Designing a nanobody against an Mrr-like N-terminal domain

The target is the restriction system protein Mrr-like N-terminal domain-containing protein from an Actinomycetes bacterium.

Target sequence: MTEKWPTSAELTEAFLRVLSRSGGSATVTELDLGVIEEIKLSTTLLAVKRSGNRGEIQYRLAWVRTKAKQNGLVTREADRNWKITDKGQAQVK

Starting nanobody, numbered sequentially along the chain: QVQLQESGGGLVQPGGSLRLSCAASGSISNIFLMGWYRQPPGKQREWVATIYRSGSIDYADSVKGRFAISRDNAKNTVYLQMNDLKPEDTAVYYCNALKGLNLSWGQGTQVTVSS

Predicted starting complex, target first:
């Protein structure tokens, strides 16, 4: 059977947990790697490409961050860190 | 670039043990995870075990309790201790490593479990 991707909801939950556990602020690379570990993403899925050299997981996690920002759960900091808001912290499971 | 070299494969009888090694070289700082996959004859490559930089470890159900992954950070080497080997463990065993979001693979080492 082909492995299934985690849903956007599952990725968002993992993203917020990872960011919160990182002291509420982390770089994109730290967050992507943290989520990969948190959900135990297989290297089969890690190897899947979206386009060119961009991985499918990178694409999905970029979308997660964009929606989380739109929903007020995180902000993008000037030092290239993503920071969790009080609203985002309240949604950490 | 991370280069990986597996070793320790061979022929072993059912019930026997082997220890595989995977040495990482090149640009090895900040490797996030290393792991083992295997490809049995005529079958697709399948996951065996992963060790994360954090120390977290996961195993495929088919090897749980029989295989142990470990790491020697001073040598940049990951090991797979394989105990109670069965004919179905026969495969080429591949090591991989994730640095950033880039995967690197070794060339593989043959393990054959046969009487």
């Amino acid at each position: 059977m082909t492995e299934k991707w985690p849903t956007s909801a599952e990725l968002t939950e993992a993203f917020l947990r990872v960011l919160s556990r990182s002291g509420g602020s982390a770089t994109v690379t730290e967050l992507d790697l943290g989520v990969i570990e948190e959900i135990k993403l297989s290297t089969t899925l890690l190897a899947v490409k979206r386009s060119g050299n961009r991985g499918e997981i990178q694409y999905r996690l970029a979308w997660v961050r964009t929606k989380a920002k739109q929903n007020g759960l995180v902000t993008r900091e000037a030092d290239r860190n993503w920071k969790i808001t009080d609203k985002g912290q309240a949604q950490v499971k | 670039q991370v280069q990986l070299q597996e070793s320790g494969g061979g022929l072993v009888q059912p019930g026997g043990s082997l220890r595989l090694s995977c040495a990482a070289s090149g640009s090895i700082s900040n490797i996030f995870l290393m792991g083992w996959y295997r490809q049995p004859p005529g079958k697709q490559r399948e996951w065996v075990a992963t060790i994360y930089r954090s120390g977290s470890i996961d195993y495929a159900d088919s090897v749980k309790g029989r295989f142990a992954i470990s790491r020697d950070n001073a040598k940049n080497t990951v090991y797979l201790q394989m105990n109670d080997l069965k004919p179905e463990d026969t495969a080429v065993y591949y090591c991989n490593a994730l640095k950033g979001l880039n995967l690197s693979w070794g060339q593989g080492t043959q393990v054959t479990v046969s009487s």

All structures and binding changes here are computed predictions, not laboratory measurements.

1. The binder's F32, in CDR1, packs against L33 and E37 on a target helix. Would F32Y be a predicted gain or loss for binding? Result: A loss. No reliable pose emerges, which suggests that the added hydroxyl fits poorly here.

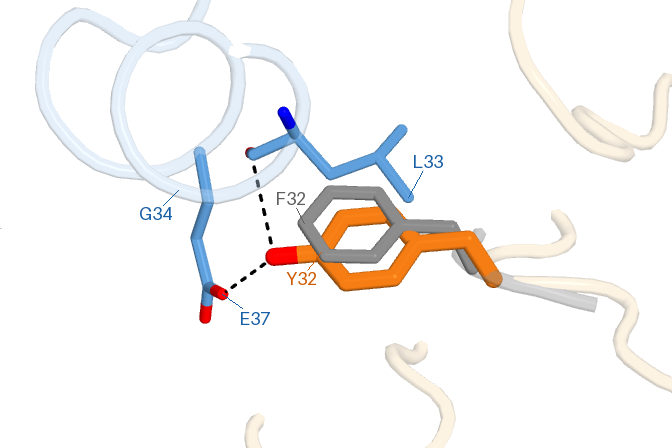
F32Y near target L33, G34 and E37, with the old side chain gray, the new one orange and target residues blue. Each close-up shows one of several predicted models, with close polar atoms joined by dashes; the discussion ignores those that don't recur across predictions.

2. In CDR2, Y52 rests against target E37. If we make Y52F, do we lose predicted affinity? Result: Yes, it falls sharply, and the binder's placement becomes uncertain. Only a hydroxyl is removed, so that group may matter, though the original packing contact does not explain why.

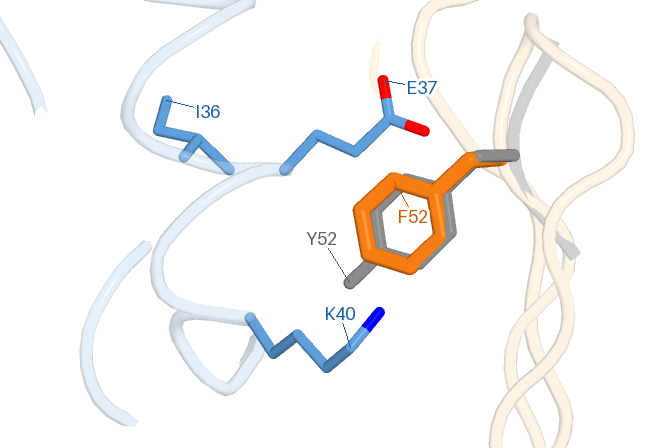
Y52F, laid onto the earlier pose, near target I36, E37 and K40.

3. D58, also in CDR2, packs against K40 in a target loop and forms a salt bridge with it. Would D58R make modelled binding worse or better? Result: Worse, with no dependable pose. Arginine probably turns an attraction to the lysine into repulsion.

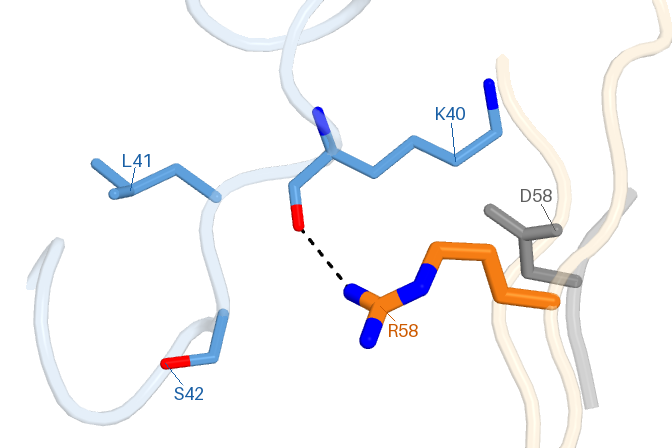
D58R near target K40, L41 and S42.

4. The binder's F32 covers target L33 and E37, while its D58 pairs with target K40. Does F32D+D58S leave predicted binding better or worse than in the current lead, still the starting design? Result: Much worse, and the pose is unresolved. Aspartate may repel E37 and serine cannot form a salt bridge, but their effects cannot be separated.

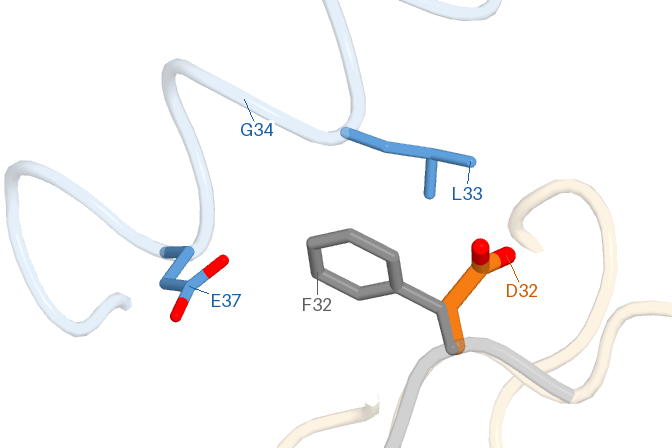
F32D, laid onto the earlier pose, near target L33, G34 and E37.

5. N102, in CDR3, has no consistent contact with the target. Will N102G let the binder engage more strongly in the model? Result: No, about as strongly. Glycine makes no lasting contact either, so little seems to be at stake in this design. The current lead stays.

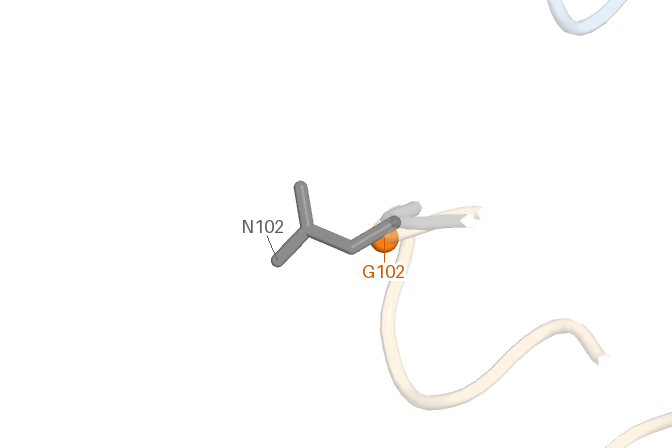
N102G, with no target residue close enough to draw.

6. G100, in CDR3, only grazes target L33. Does G100Y strengthen predicted binding? Result: No, it stays about the same. Tyrosine packs against target T29 and L33 and hydrogen-bonds to D32, yet these contacts bring no clear benefit, for reasons they do not reveal. Glycine remains.

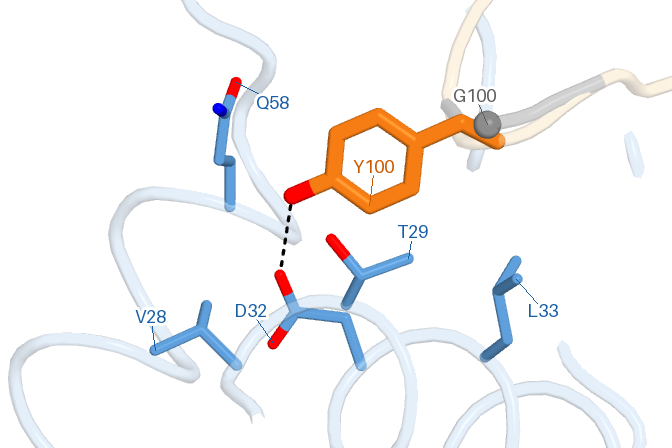
G100Y near target V28, T29, D32, L33 and Q58.

7. Return to the binder's Y52, lying against target E37. Would Y52V be a gain or a loss for computed binding? Result: A large loss, with no trustworthy pose. Valine lacks both ring and hydroxyl, and, as with phenylalanine, hydrophobicity alone appears insufficient.

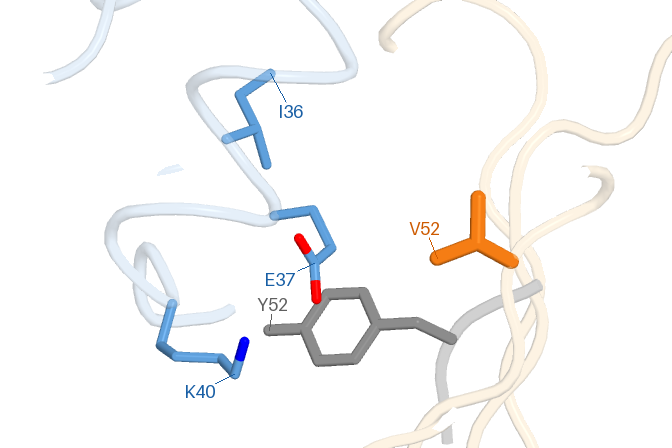
Y52V near target I36, E37 and K40.

8. N96, in CDR3, hydrogen-bonds to T43 on a target helix. If we make N96G, do we lose expected affinity? Result: Yes, a great deal, and the model cannot place the binder reliably. Losing the amide removes that bond, and glycine may also loosen the base of CDR3.

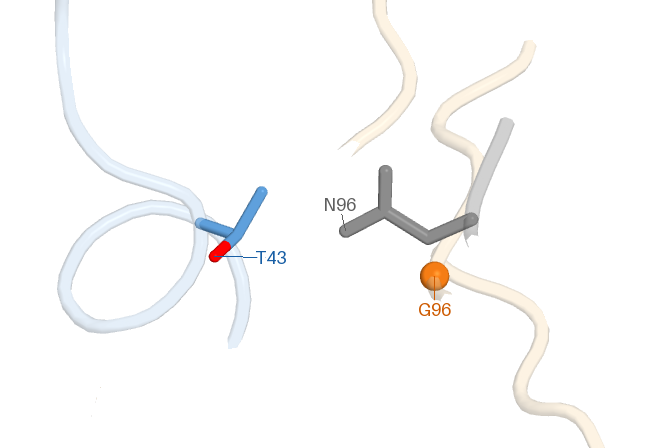
N96G near target T43.

9. In CDR3, G100 brushes target L33 and L101 packs against target Q58. Would G100N+L101F make predicted binding worse or better? Result: Better, and this mutant becomes the current lead. N100 makes no persistent contact, but F101 lies against target D32, L33, I36 and Q58, and its backbone hydrogen-bonds to K49. The binder's N102 also bonds to K49, and its W105 meets T43. The ring plausibly fills space between the target's helices, though neither substitution is tested alone.

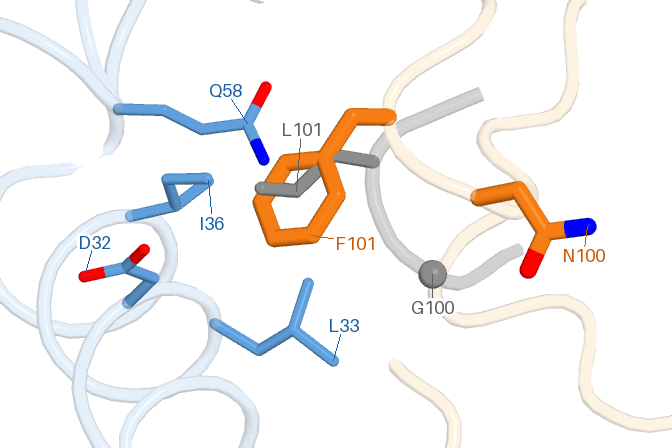
G100N+L101F near target D32, L33, I36 and Q58.

10. In the current lead, S56 of CDR2 hydrogen-bonds to target E37, and L103 of CDR3 touches target T43 and A47. Does S56N+L103I leave modelled binding better or worse? Result: Better, and both substitutions carry forward. N56 keeps the bond to E37, while I103 adds target L46 to its packing partners. Isoleucine's shape may suit this helix, but either change could be responsible.

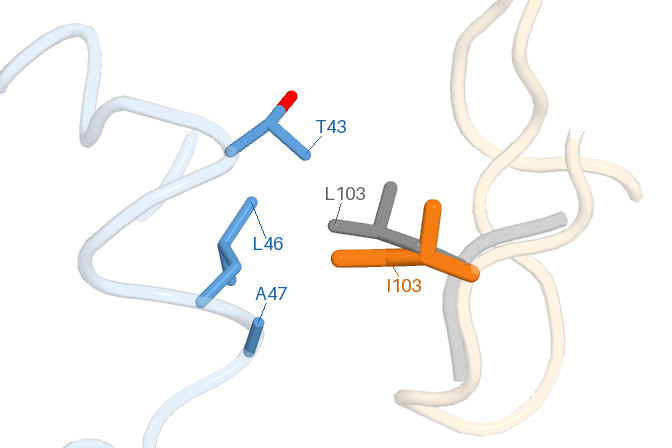
L103I near target T43, L46 and A47.

11. R53, in CDR2, skims target L33, while the binder's F101 packs against D32, L33, I36 and Q58 and bonds to K49 through its backbone. Will R53S+F101L give stronger predicted engagement? Result: No, far weaker. S53 has no stable contact, L101 retains only L33 and Q58, and the binder's W105 leaves T43. This fits a role for the ring at 101, although losing arginine may contribute.

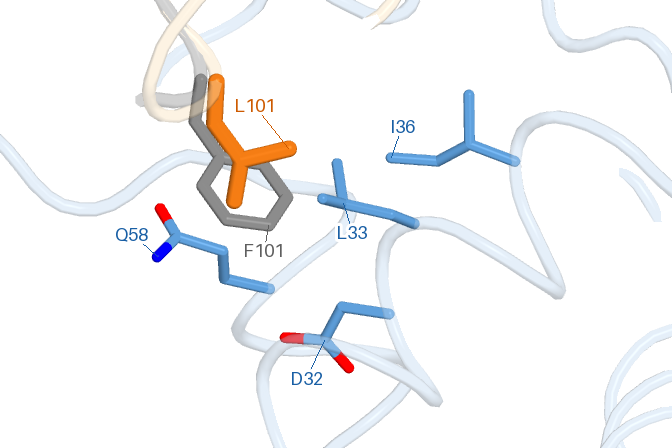
F101L near target D32, L33, I36 and Q58.

12. L98, in CDR3, sits against target L46. Does L98Y strengthen computed binding? Result: Yes, and this mutant is now the current lead. Y98 touches both I36 and L46 of the target, and the binder's F32 also reaches I36. The larger ring probably joins two hydrophobic patches into a more continuous surface.

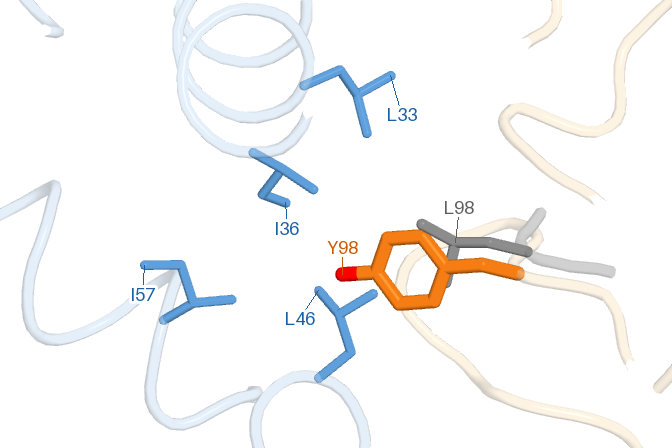
L98Y near target L33, I36, L46 and I57.

13. The binder's Y52 still packs against target E37. Would Y52P be a predicted gain or loss? Result: A heavy loss, leaving the pose in doubt. Like the other replacements, proline lacks tyrosine's hydroxyl-bearing ring, and it may distort the CDR2 backbone as well.

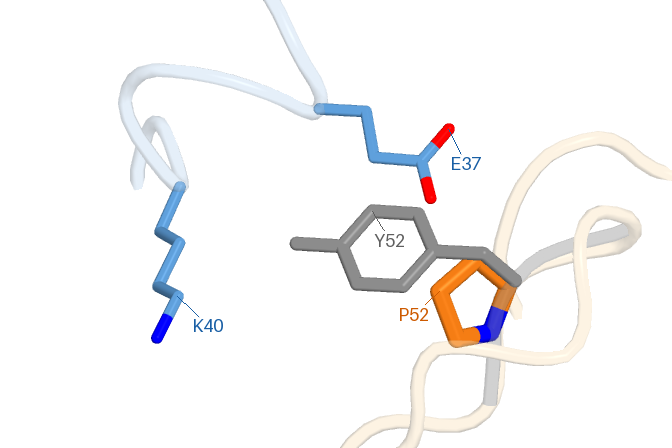
Y52P near target E37 and K40.

14. The binder's I103 contacts target T43, L46 and A47. If we make I103V, do we lose modelled affinity? Result: No, we gain it, and the current lead takes valine. V103 keeps all three partners. The binder's N96 now packs against T43, while framework Y37 gives up one hydrogen bond to it. A smaller side chain may let this helix settle more comfortably.

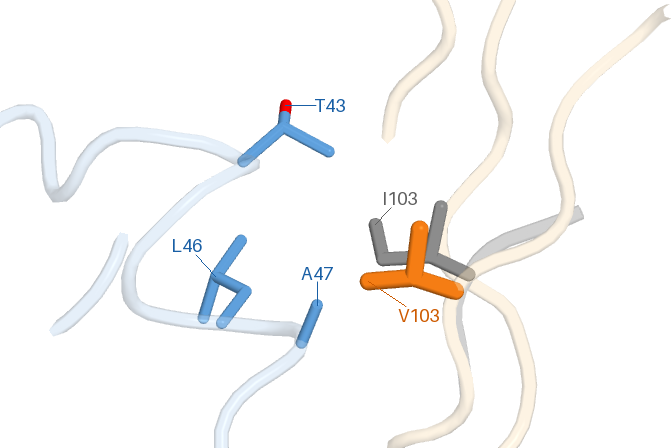
I103V near target T43, L46 and A47.

15. The binder's F32 now touches target L33, I36 and E37, and its Y52 touches E37. Would F32Y+Y52A make expected binding worse or better? Result: Far worse, with no convincing pose. F32Y was unfavorable alone, as were the earlier replacements of Y52, so both substitutions may contribute.

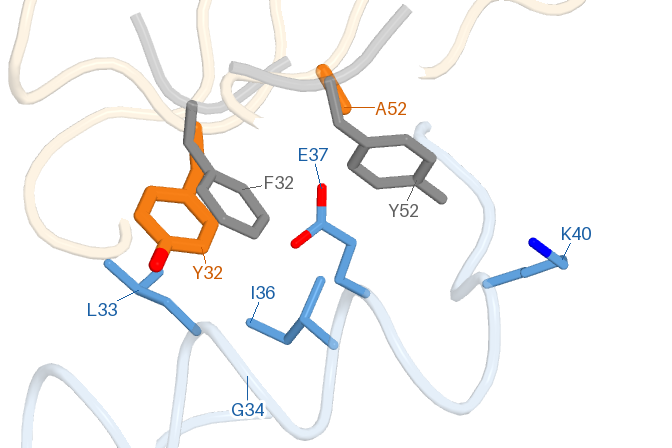
F32Y+Y52A near target L33, G34, I36, E37 and K40.

16. The binder's V103 rests on target T43, L46 and A47. Does V103L leave predicted binding better or worse than in the current lead? Result: Worse. L103 touches only T43. Elsewhere in the binder, Y37 regains its hydrogen bond to T43, N96 stops packing there, and F101 trades target T29 for I36. Valine and isoleucine both branch next to the backbone, a shape that seems to fit better than leucine's.

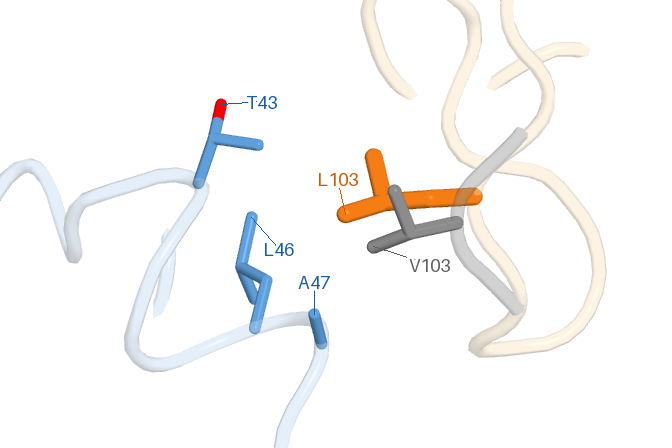
V103L near target T43, L46 and A47.

The best design is mutant 14, carrying S56N+L98Y+G100N+L101F+L103V relative to the start. It is predicted to bind far better, with a confidently modelled interface.

Final sequence: QVQLQESGGGLVQPGGSLRLSCAASGSISNIFLMGWYRQPPGKQREWVATIYRSGNIDYADSVKGRFAISRDNAKNTVYLQMNDLKPEDTAVYYCNAYKNFNVSWGQGTQVTVSS

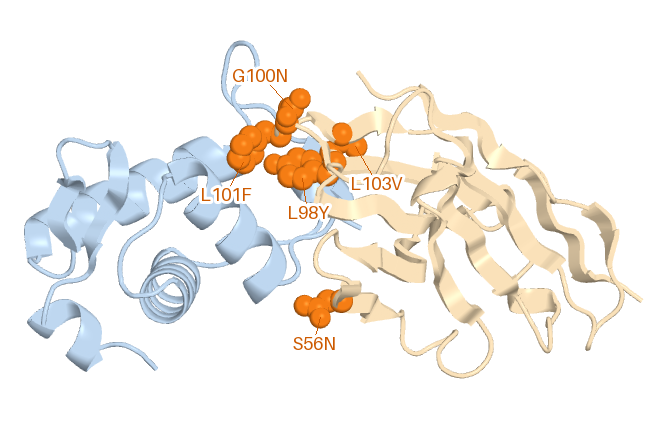
The final complex, with the target pale blue, the binder pale orange and side chains that differ from the start as orange spheres.

What does this target want from a binder? The predictions favor aromatic side chains over its helical patch around L33, I36 and L46: phenylalanine at binder position 32, tyrosine at 98 and, on the evidence of paired substitutions, phenylalanine at 101. Against target T43, L46 and A47, they favor a small, branched valine at 103.

The modelled polar contacts call for asparagine at binder position 96, bonding to target T43, and an acid at 58, facing K40. Target E37 is met by binder Y52 and by hydrogen bonds from S54 and N56. Binder N102 bonds to target K49, while framework Y37 and W105 support the contact with T43.

The predictions argue against replacing binder Y52, even with phenylalanine, and against tyrosine at 32, a positive charge at 58, glycine at 96 or leucine at 103. Added contacts alone, as with tyrosine at 100, need not improve predicted binding.